A nanobody on a serine/threonine protein kinase

The binder covers a surface where two helices and nearby loops of the target meet. One side is greasy and edged with arginines; the other mixes oily residues with aspartates. The target is annotated as a non-specific serine/threonine protein kinase, and the sequence shown may be only one domain of it.

Target sequence: MKVIKQGAEAVLKLDKNKIIKERVVKNYRIKEIDGRLRKFRTKRESNLLKKINFLNVPRVFRVDEKNMLIEMEFINGKLLKDFLKNSKNFKFDLIGKEVAKMHDNNIIHGDLTTTNIIIRNKVPYFIDFGLGFISHKIEDKAVDLYLLKQALTSSFPLLSKDVFNKILDGYKESKNYNEVIERLKKVEKRGHYKE

The binder is a nanobody, which grips mainly through three loops. Residues are numbered sequentially along each chain.

Starting nanobody: QVQLVESGGGLVQPRGSLRLSCAASGFWSRIEYISWYRQAPGKEREMVSTIIIFDDETNYSDSVKGRFTISRDNAKNTVYLHMNSLKPEDTAVYYCNAEVGHIRPWGQGTQVTVSS

This is the structural model for those sequences.
Amino acid sequence: MKVIKQGAEAVLKLDKNKIIKERVVKNYRIKEIDGRLRKFRTKRESNLLKKINFLNVPRVFRVDEKNMLIEMEFINGKLLKDFLKNSKNFKFDLIGKEVAKMHDNNIIHGDLTTTNIIIRNKVPYFIDFGLGFISHKIEDKAVDLYLLKQALTSSFPLLSKDVFNKILDGYKESKNYNEVIERLKKVEKRGHYKE
Amino acid sequence: QVQLVESGGGLVQPRGSLRLSCAASGFWSRIEYISWYRQAPGKEREMVSTIIIFDDETNYSDSVKGRFTISRDNAKNTVYLHMNSLKPEDTAVYYCNAEVGHIRPWGQGTQVTVSS
């Protein structure tokens, strides 16, 4: 068993063809809050992944709520961030279509960035639903898109506008496209906090 | 980004009451918990109360248990600290703090002064 990533929330280990994600104690939280939050996030993430049968996401093999652990499929591909360094030949509208399906099922990724999309065999997979949740709110869907735009802009300022516009072309398949895009404009303009 | 703004502080007589508000702008649905902290002059910042947004579970420090109540209003994206039976030792700057995705923003604080 090999540790492949230590993140802010969890340690990821590769064991053969499985990812083992363990949420570890966080000393910056009150102890009682930490235990409750880690258990809640473990259960919420596993439940979301099991519910998603219409997107390319890791299959869940086992959940151990006592140890704050999820065993899931290893997606052996390139992070979108790494893919964009060497290639521009991809159907980016496909990412948008998949996000549209996710949002039309009222699933919010919560951390939709270029390090949480894996390209394997020209197919996008969404990973790390650790901040994911169910929401009917247009604002929440717009914020998901905003996070992806910010990640693209931060890492690929010359490519980001073109790539994001292609993603939005695919996102036109959303039942709520117009409302979400209008809200996204407002989210982008909100550089200051309000009331 | 998420901004937290405290309000409701002021001058109050002993045994009086105040209600503090912590209003969150942006990303309300991504807030995991909100805590109130306080810091009196020359003292370390201490936790007062916490509410977990997803299940409404609350925690209180021993010094405020039975006197303070934390609650929330999702329609206004606001968490309240209802302070009753106030004592001079409750005098402090009160701050709200939240966990939002990968960040833990702080508000700028609101002064509560309980006169003797």
């Amino acid at each position: 068993m090999k540790v492949i990533k230590q993140g802010a929330e969890a340690v990821l280990k590769l064991d053969k063809n499985k990812i083992i994600k363990e949420r570890v104690v966080k000393n910056y939280r009150i102890k009682e809050i930490d235990g409750r939050l880690r258990k809640f996030r473990t259960k919420r993430e596993s439940n979301l992944l099991k519910k998603i049968n219409f997107l390319n996401v890791p299959r869940v093999f086992r959940v151990d709520e006592k140890n704050m652990l999820i065993e899931m499929e290893f997606i052996n591909g390139k992070l979108l961030k790494d893919f964009l360094k060497n290639s521009k030949n991809f159907k980016f509208d496909l990412i948008g279509k998949e996000v549209a399906k996710m949002h039309d099922n009222n699933i919010i990724h919560g951390d939709l960035t270029t390090t949480n999309i894996i390209i394997r065999n020209k197919v996008p997979y969404f990973i790390d639903f650790g901040l994911g949740f169910i929401s009917h709110k247009i604002e929440d869907k717009a914020v998901d898109l905003y996070l992806l735009k910010q990640a693209l802009t931060s890492s690929f300022p010359l490519l980001s506008k073109d790539v994001f516009n292609k993603i939005l072309d695919g996102y036109k398949e959303s039942k709520n496209y117009n409302e979400v895009i209008e809200r996204l404009k407002k989210v982008e303009k909100r550089g200051h906090y309000k009331e | 980004q998420v901004q937290l703004v405290e309000s409701g502080g002021g001058l109050v007589q002993p045994r009086g009451s105040l209600r503090l508000s912590c209003a969150a702008s942006g990303f309300w649905s991504r807030i995991e918990y909100i805590s109130w902290y306080r810091q009196a002059p020359g003292k370390e910042r201490e936790m007062v109360s916490t509410i977990i947004i997803f299940d409404d579970e609350t925690n209180y420090s021993d010094s405020v248990k039975g006197r303070f109540t934390i609650s929330r209003d999702n329609a206004k994206n606001t968490v309240y600290l209802h302070m009753n039976s106030l004592k001079p030792e409750d005098t402090a700057v009160y701050y709200c703090n939240a966990e939002v995705g990968h960040i833990r923003p702080w508000g700028q604080g609101t002064q509560v002064t309980v006169s003797s």

Both the structures and the outcomes below were computed, not measured in a laboratory.

In the starting model, the binder's first loop lay between the two sides: Arg30 paired with target Asp144 and Glu32 with target Arg41 and Arg44. In the second loop, Phe54 packed against target Leu37 and Phe40, while Asp55 paired with target Arg36. In the third, Glu99 faced target Arg29 and Arg41. Each design below edited the template, meaning the best design so far, and replaced it only if predicted to bind better.

The first design carried Phe54 to Leu and Arg104 to Tyr. Phe54 sat on target Leu37 and Phe40; Arg104, in the third loop, lay against target Tyr28. For binding to the target, the pair was predicted to be strongly detrimental, and the template stayed as it was. The model gave no trustworthy placement for either new side chain. Leucine lacks phenylalanine's flat ring, which may have mattered.

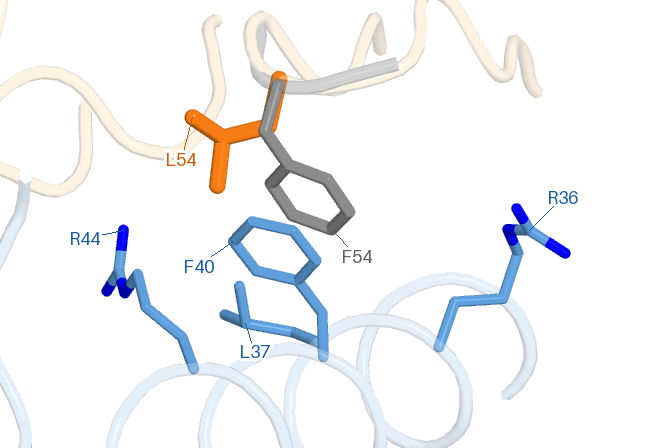
Phe54 to Leu near target Arg36, Leu37, Phe40 and Arg44, with the old side chain gray, the new one orange and the target blue. Throughout, dashed lines are the polar contacts of just the one model drawn; a bond that most other predictions lack is treated as absent in the text.

The second design combined Arg30 to Ile with Asp55 to Trp. Arg30 packed on target Phe133 and Val143 and paired with Asp144; Asp55 paired with target Arg36. This binder was predicted to bind much more weakly than the template, which was kept. Its pose was too uncertain to read contacts from. Tryptophan carries no charge to answer Arg36, a possible contributor.

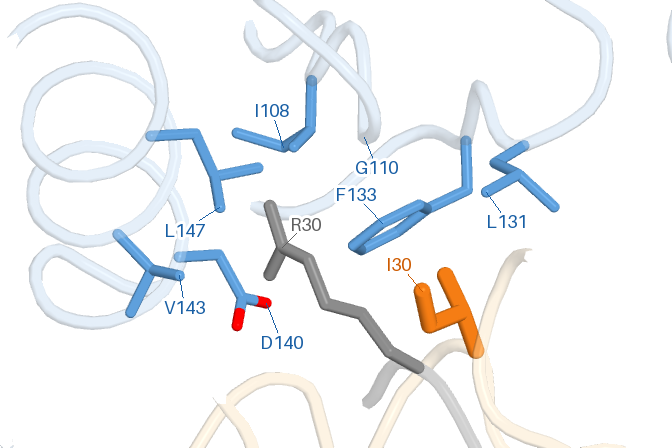
Arg30 to Ile, beside target Phe133, Asp140, Val143 and Leu147.

Next came Arg30 to Trp with Glu32 to Asp. Glu32 had packed on target Leu37 and paired with Arg41 and Arg44. In this model, the edits appeared to leave the binder better at binding the target, and both entered the template. Trp30 now packed across target Ile108, Gly110, Phe133, Asp140, Val143 and Leu147, and hydrogen-bonded to Asp140. Asp32 kept Leu37 and Arg41 but lost Arg44. The broad aromatic surface of tryptophan probably helped, though the two edits were not separated.

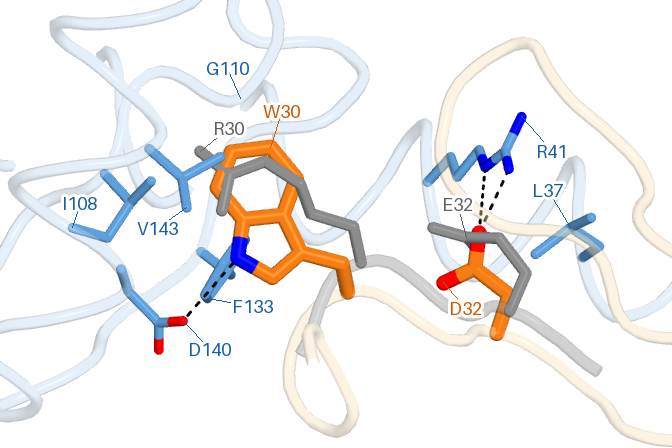
Arg30 to Trp and Glu32 to Asp, with target Leu37, Arg41, Phe133, Asp140 and Val143.

The fourth design took Ser35 to Pro and Glu99 to Leu. Ser35 had no steady contact with the target; Glu99 paired with target Arg29 and Arg41. Carrying these edits, the binder was expected to attach far less firmly, so neither was kept. The new side chains could not be placed with confidence. Proline restricts the backbone, which may have disturbed the first loop.

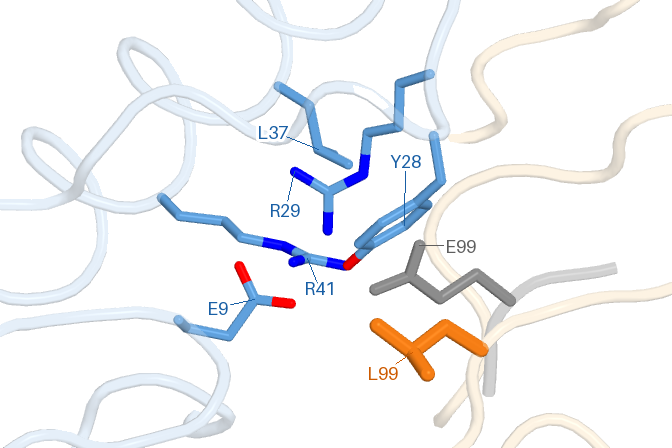
Glu99 to Leu, near target Glu9, Tyr28, Arg29, Leu37 and Arg41.

Three edits followed together: Ser35 to Asn, Glu99 to Asp and His102 to Tyr. His102 packed on target Asp111 and Leu131 and hydrogen-bonded to Asp111. Predicted binding after these edits was much weaker, and the template did not change. Asp99 still paired with both arginines but also sat near target Glu9, a like charge. Tyr102 kept only its packing on Asp111. The lost histidine contacts may have contributed, but they do not clearly explain so large a drop.

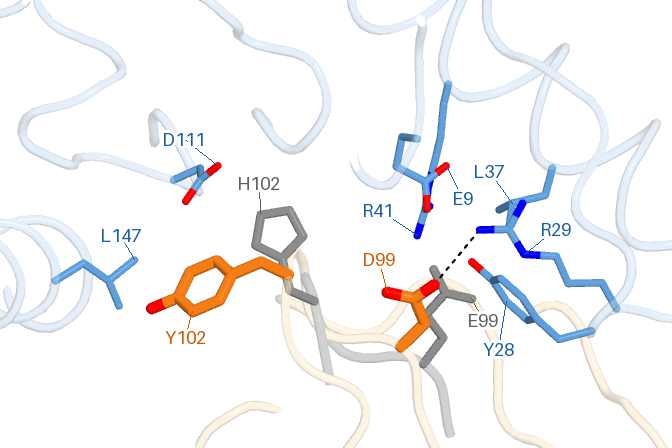
Glu99 to Asp and His102 to Tyr, around target Glu9, Arg29, Arg41 and Asp111.

The next design joined Asp32 to Glu, Tyr33 to Gly and Asp55 to Leu. Tyr33 packed on target Ile33 and Leu37. For binding to the target, the trio was predicted to be strongly detrimental, and it was dropped. Glu32 paired with target Arg41 and Arg44, and Leu55 packed on Arg36 and Phe40, but Gly33 touched nothing steadily. Glycine has no side chain to fill the space tyrosine left, a likely part of the loss.

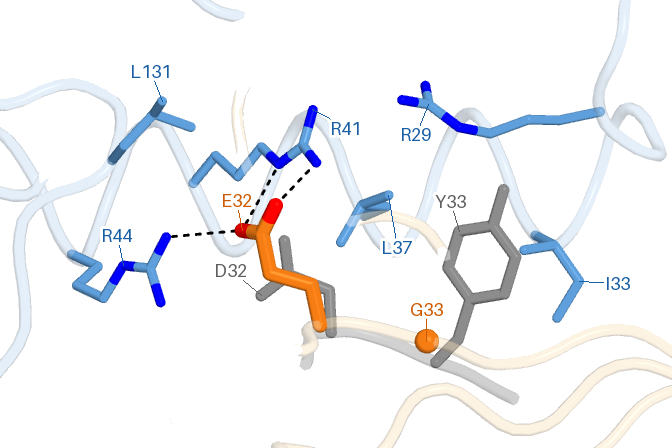
Asp32 to Glu and Tyr33 to Gly, near target Ile33, Leu37, Arg41 and Arg44.

Asp55 to Glu was then paired with Glu57 to Thr; both original residues met target Arg36, Asp55 by charge and Glu57 by packing. This binder was predicted to bind about as strongly as the template, which stayed unchanged. Glu55 kept the charge pairing and Thr57 the packing. Retaining a negative charge at position 55 probably explains the small effect.

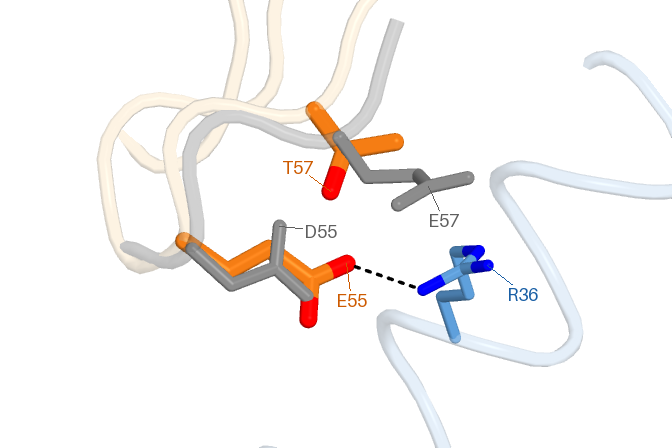
Asp55 to Glu and Glu57 to Thr, both facing target Arg36.

Another design put tyrosine at two acidic positions, Asp32 to Tyr and Glu99 to Tyr. Asp32 paired with target Arg41, Glu99 with Arg29 and Arg41. In this model, the edits appeared to leave the binder much worse at binding the target, and they were discarded. No reliable contacts emerged for either tyrosine. Removing both negative charges opposite Arg41 may have hurt.

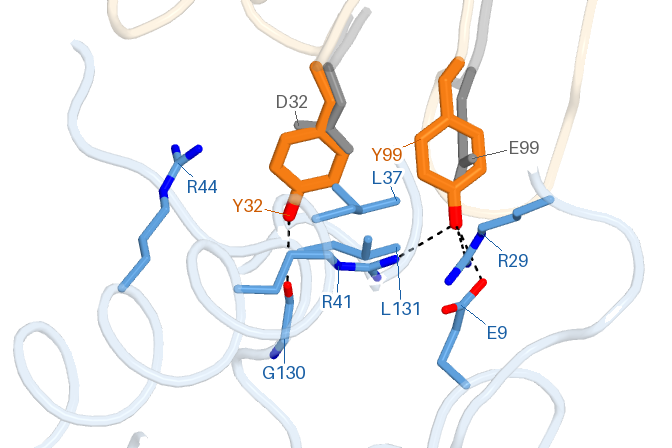
Asp32 to Tyr and Glu99 to Tyr, near target Arg29, Leu37, Arg41 and Arg44.

Tyr33 to Phe was tried with Ile103 to Val, a third-loop position with no steady target contact. Carrying these edits, the binder was expected to attach far less firmly, so the template remained. Yet Phe33 still packed on target Ile33 and Leu37, and reached Arg29. His102 lost its packing on Asp111, but the contacts do not account for the size of the fall.

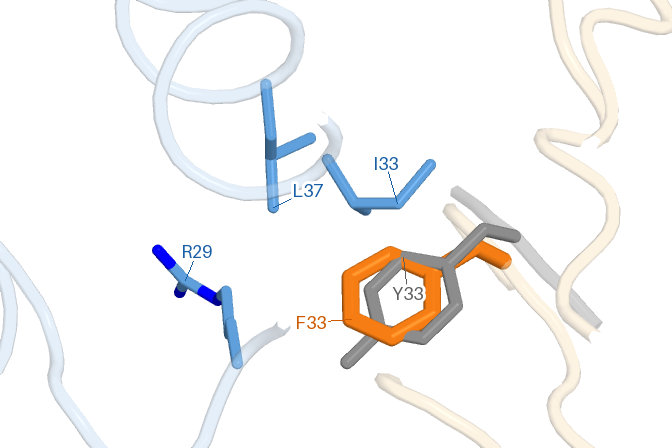
Tyr33 to Phe, against target Arg29, Ile33 and Leu37.

The following design changed Trp30 to Lys and Phe54 to Met, altering a large aromatic residue on each side of the surface. Predicted binding was much weaker, and neither edit was carried forward. The model could not settle either side chain. Lysine and methionine both lack aromatic rings, which may be why the pair fared poorly.

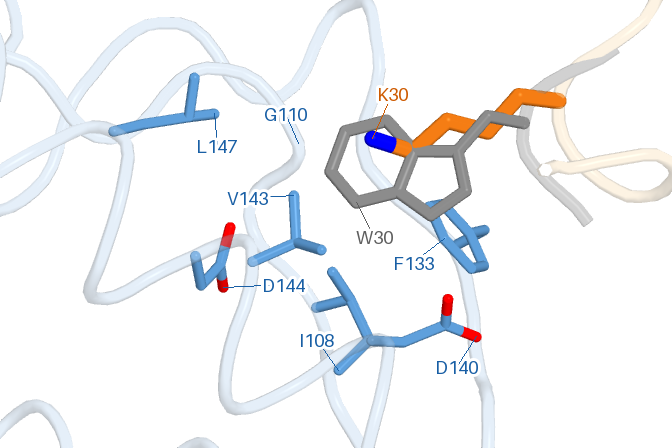
Trp30 to Lys, beside target Ile108, Phe133, Asp140, Val143 and Asp144.

Ile53 to Phe, Asp55 to Glu and Arg104 to Ser were combined next. Ile53 had no steady target contact, Asp55 paired with Arg36 and Arg104 packed on Tyr28. For binding to the target, the set was predicted to be beneficial, and all three edits joined the template. Phe53 still made no steady contact, Glu55 both packed on and paired with Arg36, and Ser104 only grazed Tyr28. Elsewhere, Phe27 gained target Leu147, and Trp30 now hydrogen-bonded to the backbone of Gly110 instead of to Asp140. The contacts do not show which edit mattered.

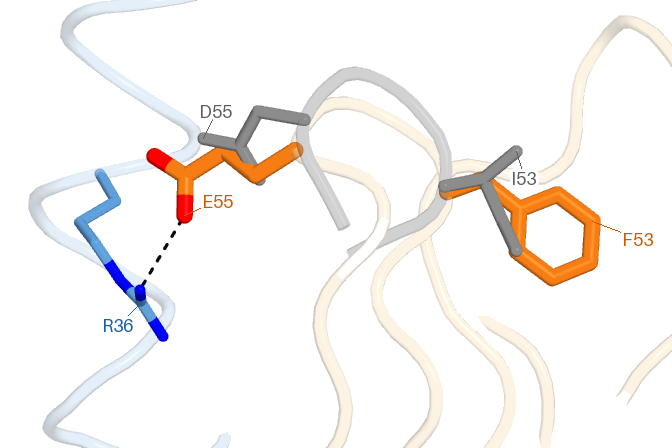
Ile53 to Phe and Asp55 to Glu, near target Arg36.

A design with Phe27 to Leu, Phe54 to Leu and Gly101 to Glu followed. Phe27 packed on target Val143 and Leu147; Phe54 now covered Ile33, Arg36, Leu37 and Phe40; and the backbone of Gly101 hydrogen-bonded to Arg41. This binder was predicted to bind much more weakly than the template, which was retained. Its new contacts were not reliably resolved. The loss of two aromatic rings is one plausible cause.

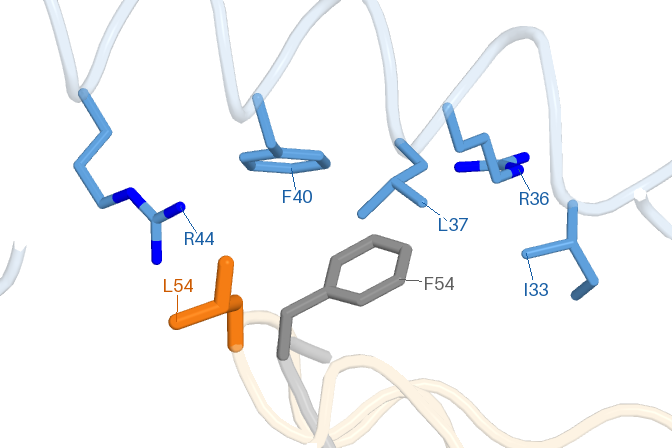
Phe54 to Leu, near target Ile33, Arg36, Leu37 and Phe40.

Phe54 to His was then tested with Asn59 to Val; Asn59 made only light contact with target Ile33. In this model, the edits appeared to leave the binder much worse at binding the target, and neither was adopted. Val59 packed on Ile33, but His54 kept only Phe40 and gained a hydrogen bond to Arg44. Histidine is more polar than phenylalanine, a likely poor match for this greasy patch.

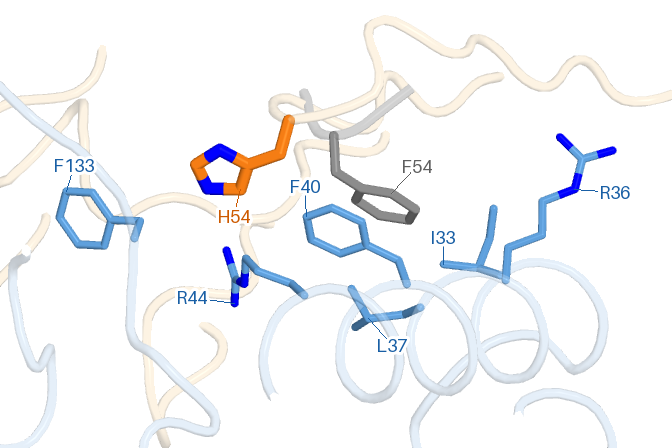
Phe54 to His, near target Ile33, Leu37, Phe40 and Arg44.

Phe27 to Trp, Ser29 to Asp and Ile52 to Asn came as a set. Ser29 packed on target Phe133 and hydrogen-bonded to Lys137 and Asp140, while Ile52 packed on Ile33. Carrying these edits, the binder was expected to attach far less firmly, so the template held. Trp27 added contact with Tyr146, and Asp29 paired with Lys137 but crowded Asp140. Asn52 barely met Ile33. Like charges at Asp29 and Asp140 probably repelled each other.

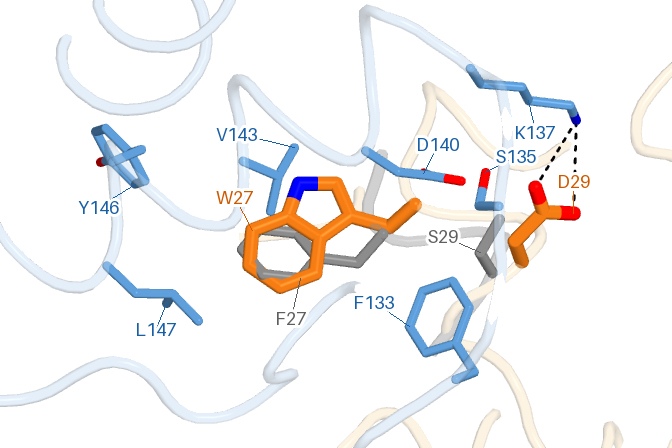
Phe27 to Trp and Ser29 to Asp, near target Lys137, Asp140, Val143, Tyr146 and Leu147.

The next design made Ile52 to Val and Phe54 to Tyr. Predicted binding was much weaker, and both edits were set aside. Val52 lost its steady contact with target Ile33, and Tyr54 held only Phe40, giving up Ile33, Arg36 and Leu37. Tyrosine keeps the ring but adds a polar group, which may suit this oily patch less well.

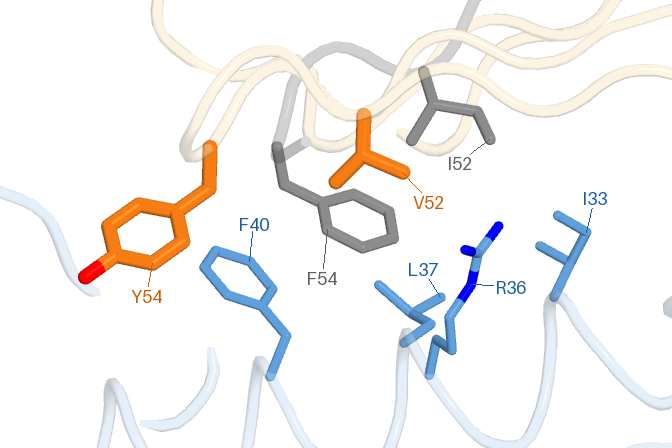
Ile52 to Val and Phe54 to Tyr, near target Ile33, Arg36, Leu37 and Phe40.

Trp30 to Arg was paired with Glu99 to Gln. Trp30 spread over target Ile108, Gly110, Phe133, Asp140 and Val143; Glu99 paired with Arg29 and Arg41 but also lay near Glu9. For binding to the target, the pair was predicted to be detrimental, and the template stood. Arg30 paired with Asp140 and Asp144 yet packed only on Phe133 and Val143. Gln99 kept its packing on Arg29 and Leu37 without the charge pairing. Losing tryptophan's broad surface likely outweighed the new charge pairs.

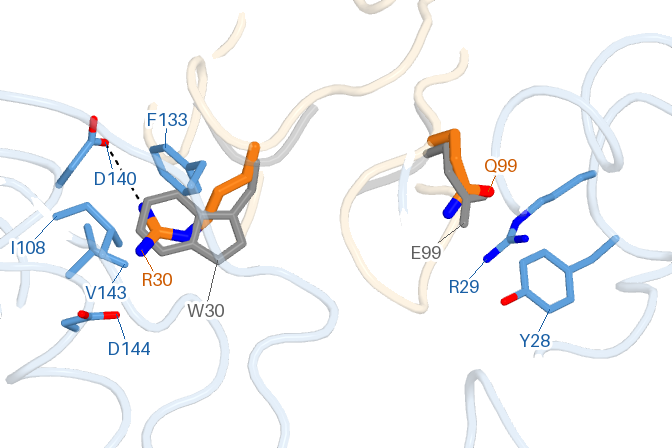
Trp30 to Arg and Glu99 to Gln, near target Arg29, Phe133, Asp140, Val143 and Asp144.

Ser29 to Met and Glu99 to Asp were combined in another design. This binder was predicted to bind much more weakly than the template, and neither edit was kept. Met29 packed on target Phe133 but lost the hydrogen bonds to Lys137 and Asp140. Asp99 kept both arginine pairings, and Phe27 lost Val143 and Leu147. Methionine's side chain is a poor substitute for serine's hydrogen bonding, a probable factor.

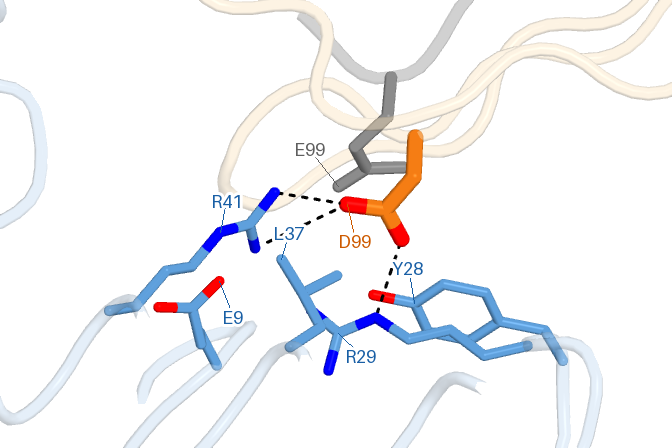
Glu99 to Asp, near target Glu9, Tyr28, Arg29, Leu37 and Arg41.

Glu99 to Ile was tried with Ile103 to Ser, again at a position without steady target contact. In this model, the edits appeared to leave the binder better at binding the target, and both entered the template. Ile99 packed on target Tyr28 and Arg29, while Ser103 still made no steady contact. Relief from the like charge of Glu9 may have offset the lost arginine pairings, but Leu99 and Gln99 also removed that charge in weaker designs, so this cannot be the whole reason.

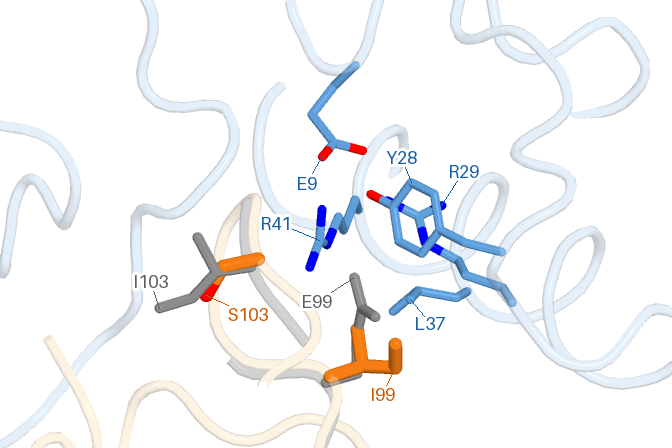
Glu99 to Ile and Ile103 to Ser, near target Glu9, Tyr28, Arg29 and Arg41.

That design was the overall best, predicted to bind far better than the starting nanobody. It carries Trp30, Asp32, Phe53, Glu55, Ile99, Ser103 and Ser104.

Final nanobody: QVQLVESGGGLVQPRGSLRLSCAASGFWSWIDYISWYRQAPGKEREMVSTIIFFEDETNYSDSVKGRFTISRDNAKNTVYLHMNSLKPEDTAVYYCNAIVGHSSPWGQGTQVTVSS

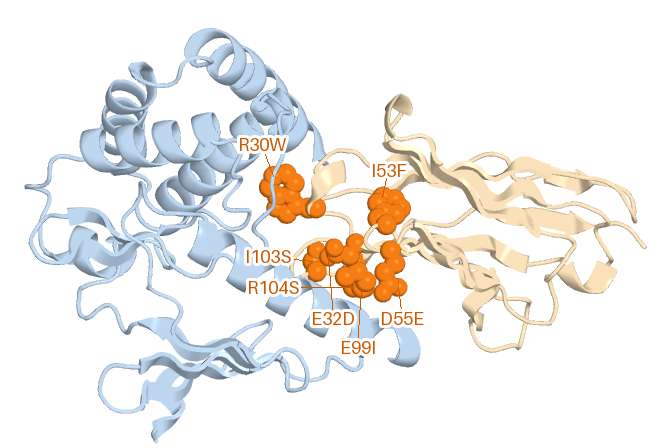
The whole final complex, with the target pale blue, the binder pale orange and the side chains that differ from the start shown as orange spheres.

The predictions favor a binder that anchors both sides of this surface. Position 30 wants a broad aromatic residue: tryptophan did better than arginine, lysine or isoleucine, though always alongside other edits. Position 54 wants phenylalanine; leucine, methionine, histidine and tyrosine all appeared in much weaker designs. Phe27, Ile52 and Tyr33 are also best left alone, since every design that changed them fell sharply. Position 55 wants a negative charge for target Arg36, with aspartate or glutamate acceptable, and Asp32 serves target Arg41 similarly. Ser29 is best kept, avoiding added negative charge beside target Asp140. Position 99 is less settled: isoleucine was favored in one setting, while leucine, tyrosine, glutamine and aspartate appeared in weaker designs. Small Ser104 was accepted against target Tyr28. Because every design combined edits, these are preferences to test one at a time, not proven rules.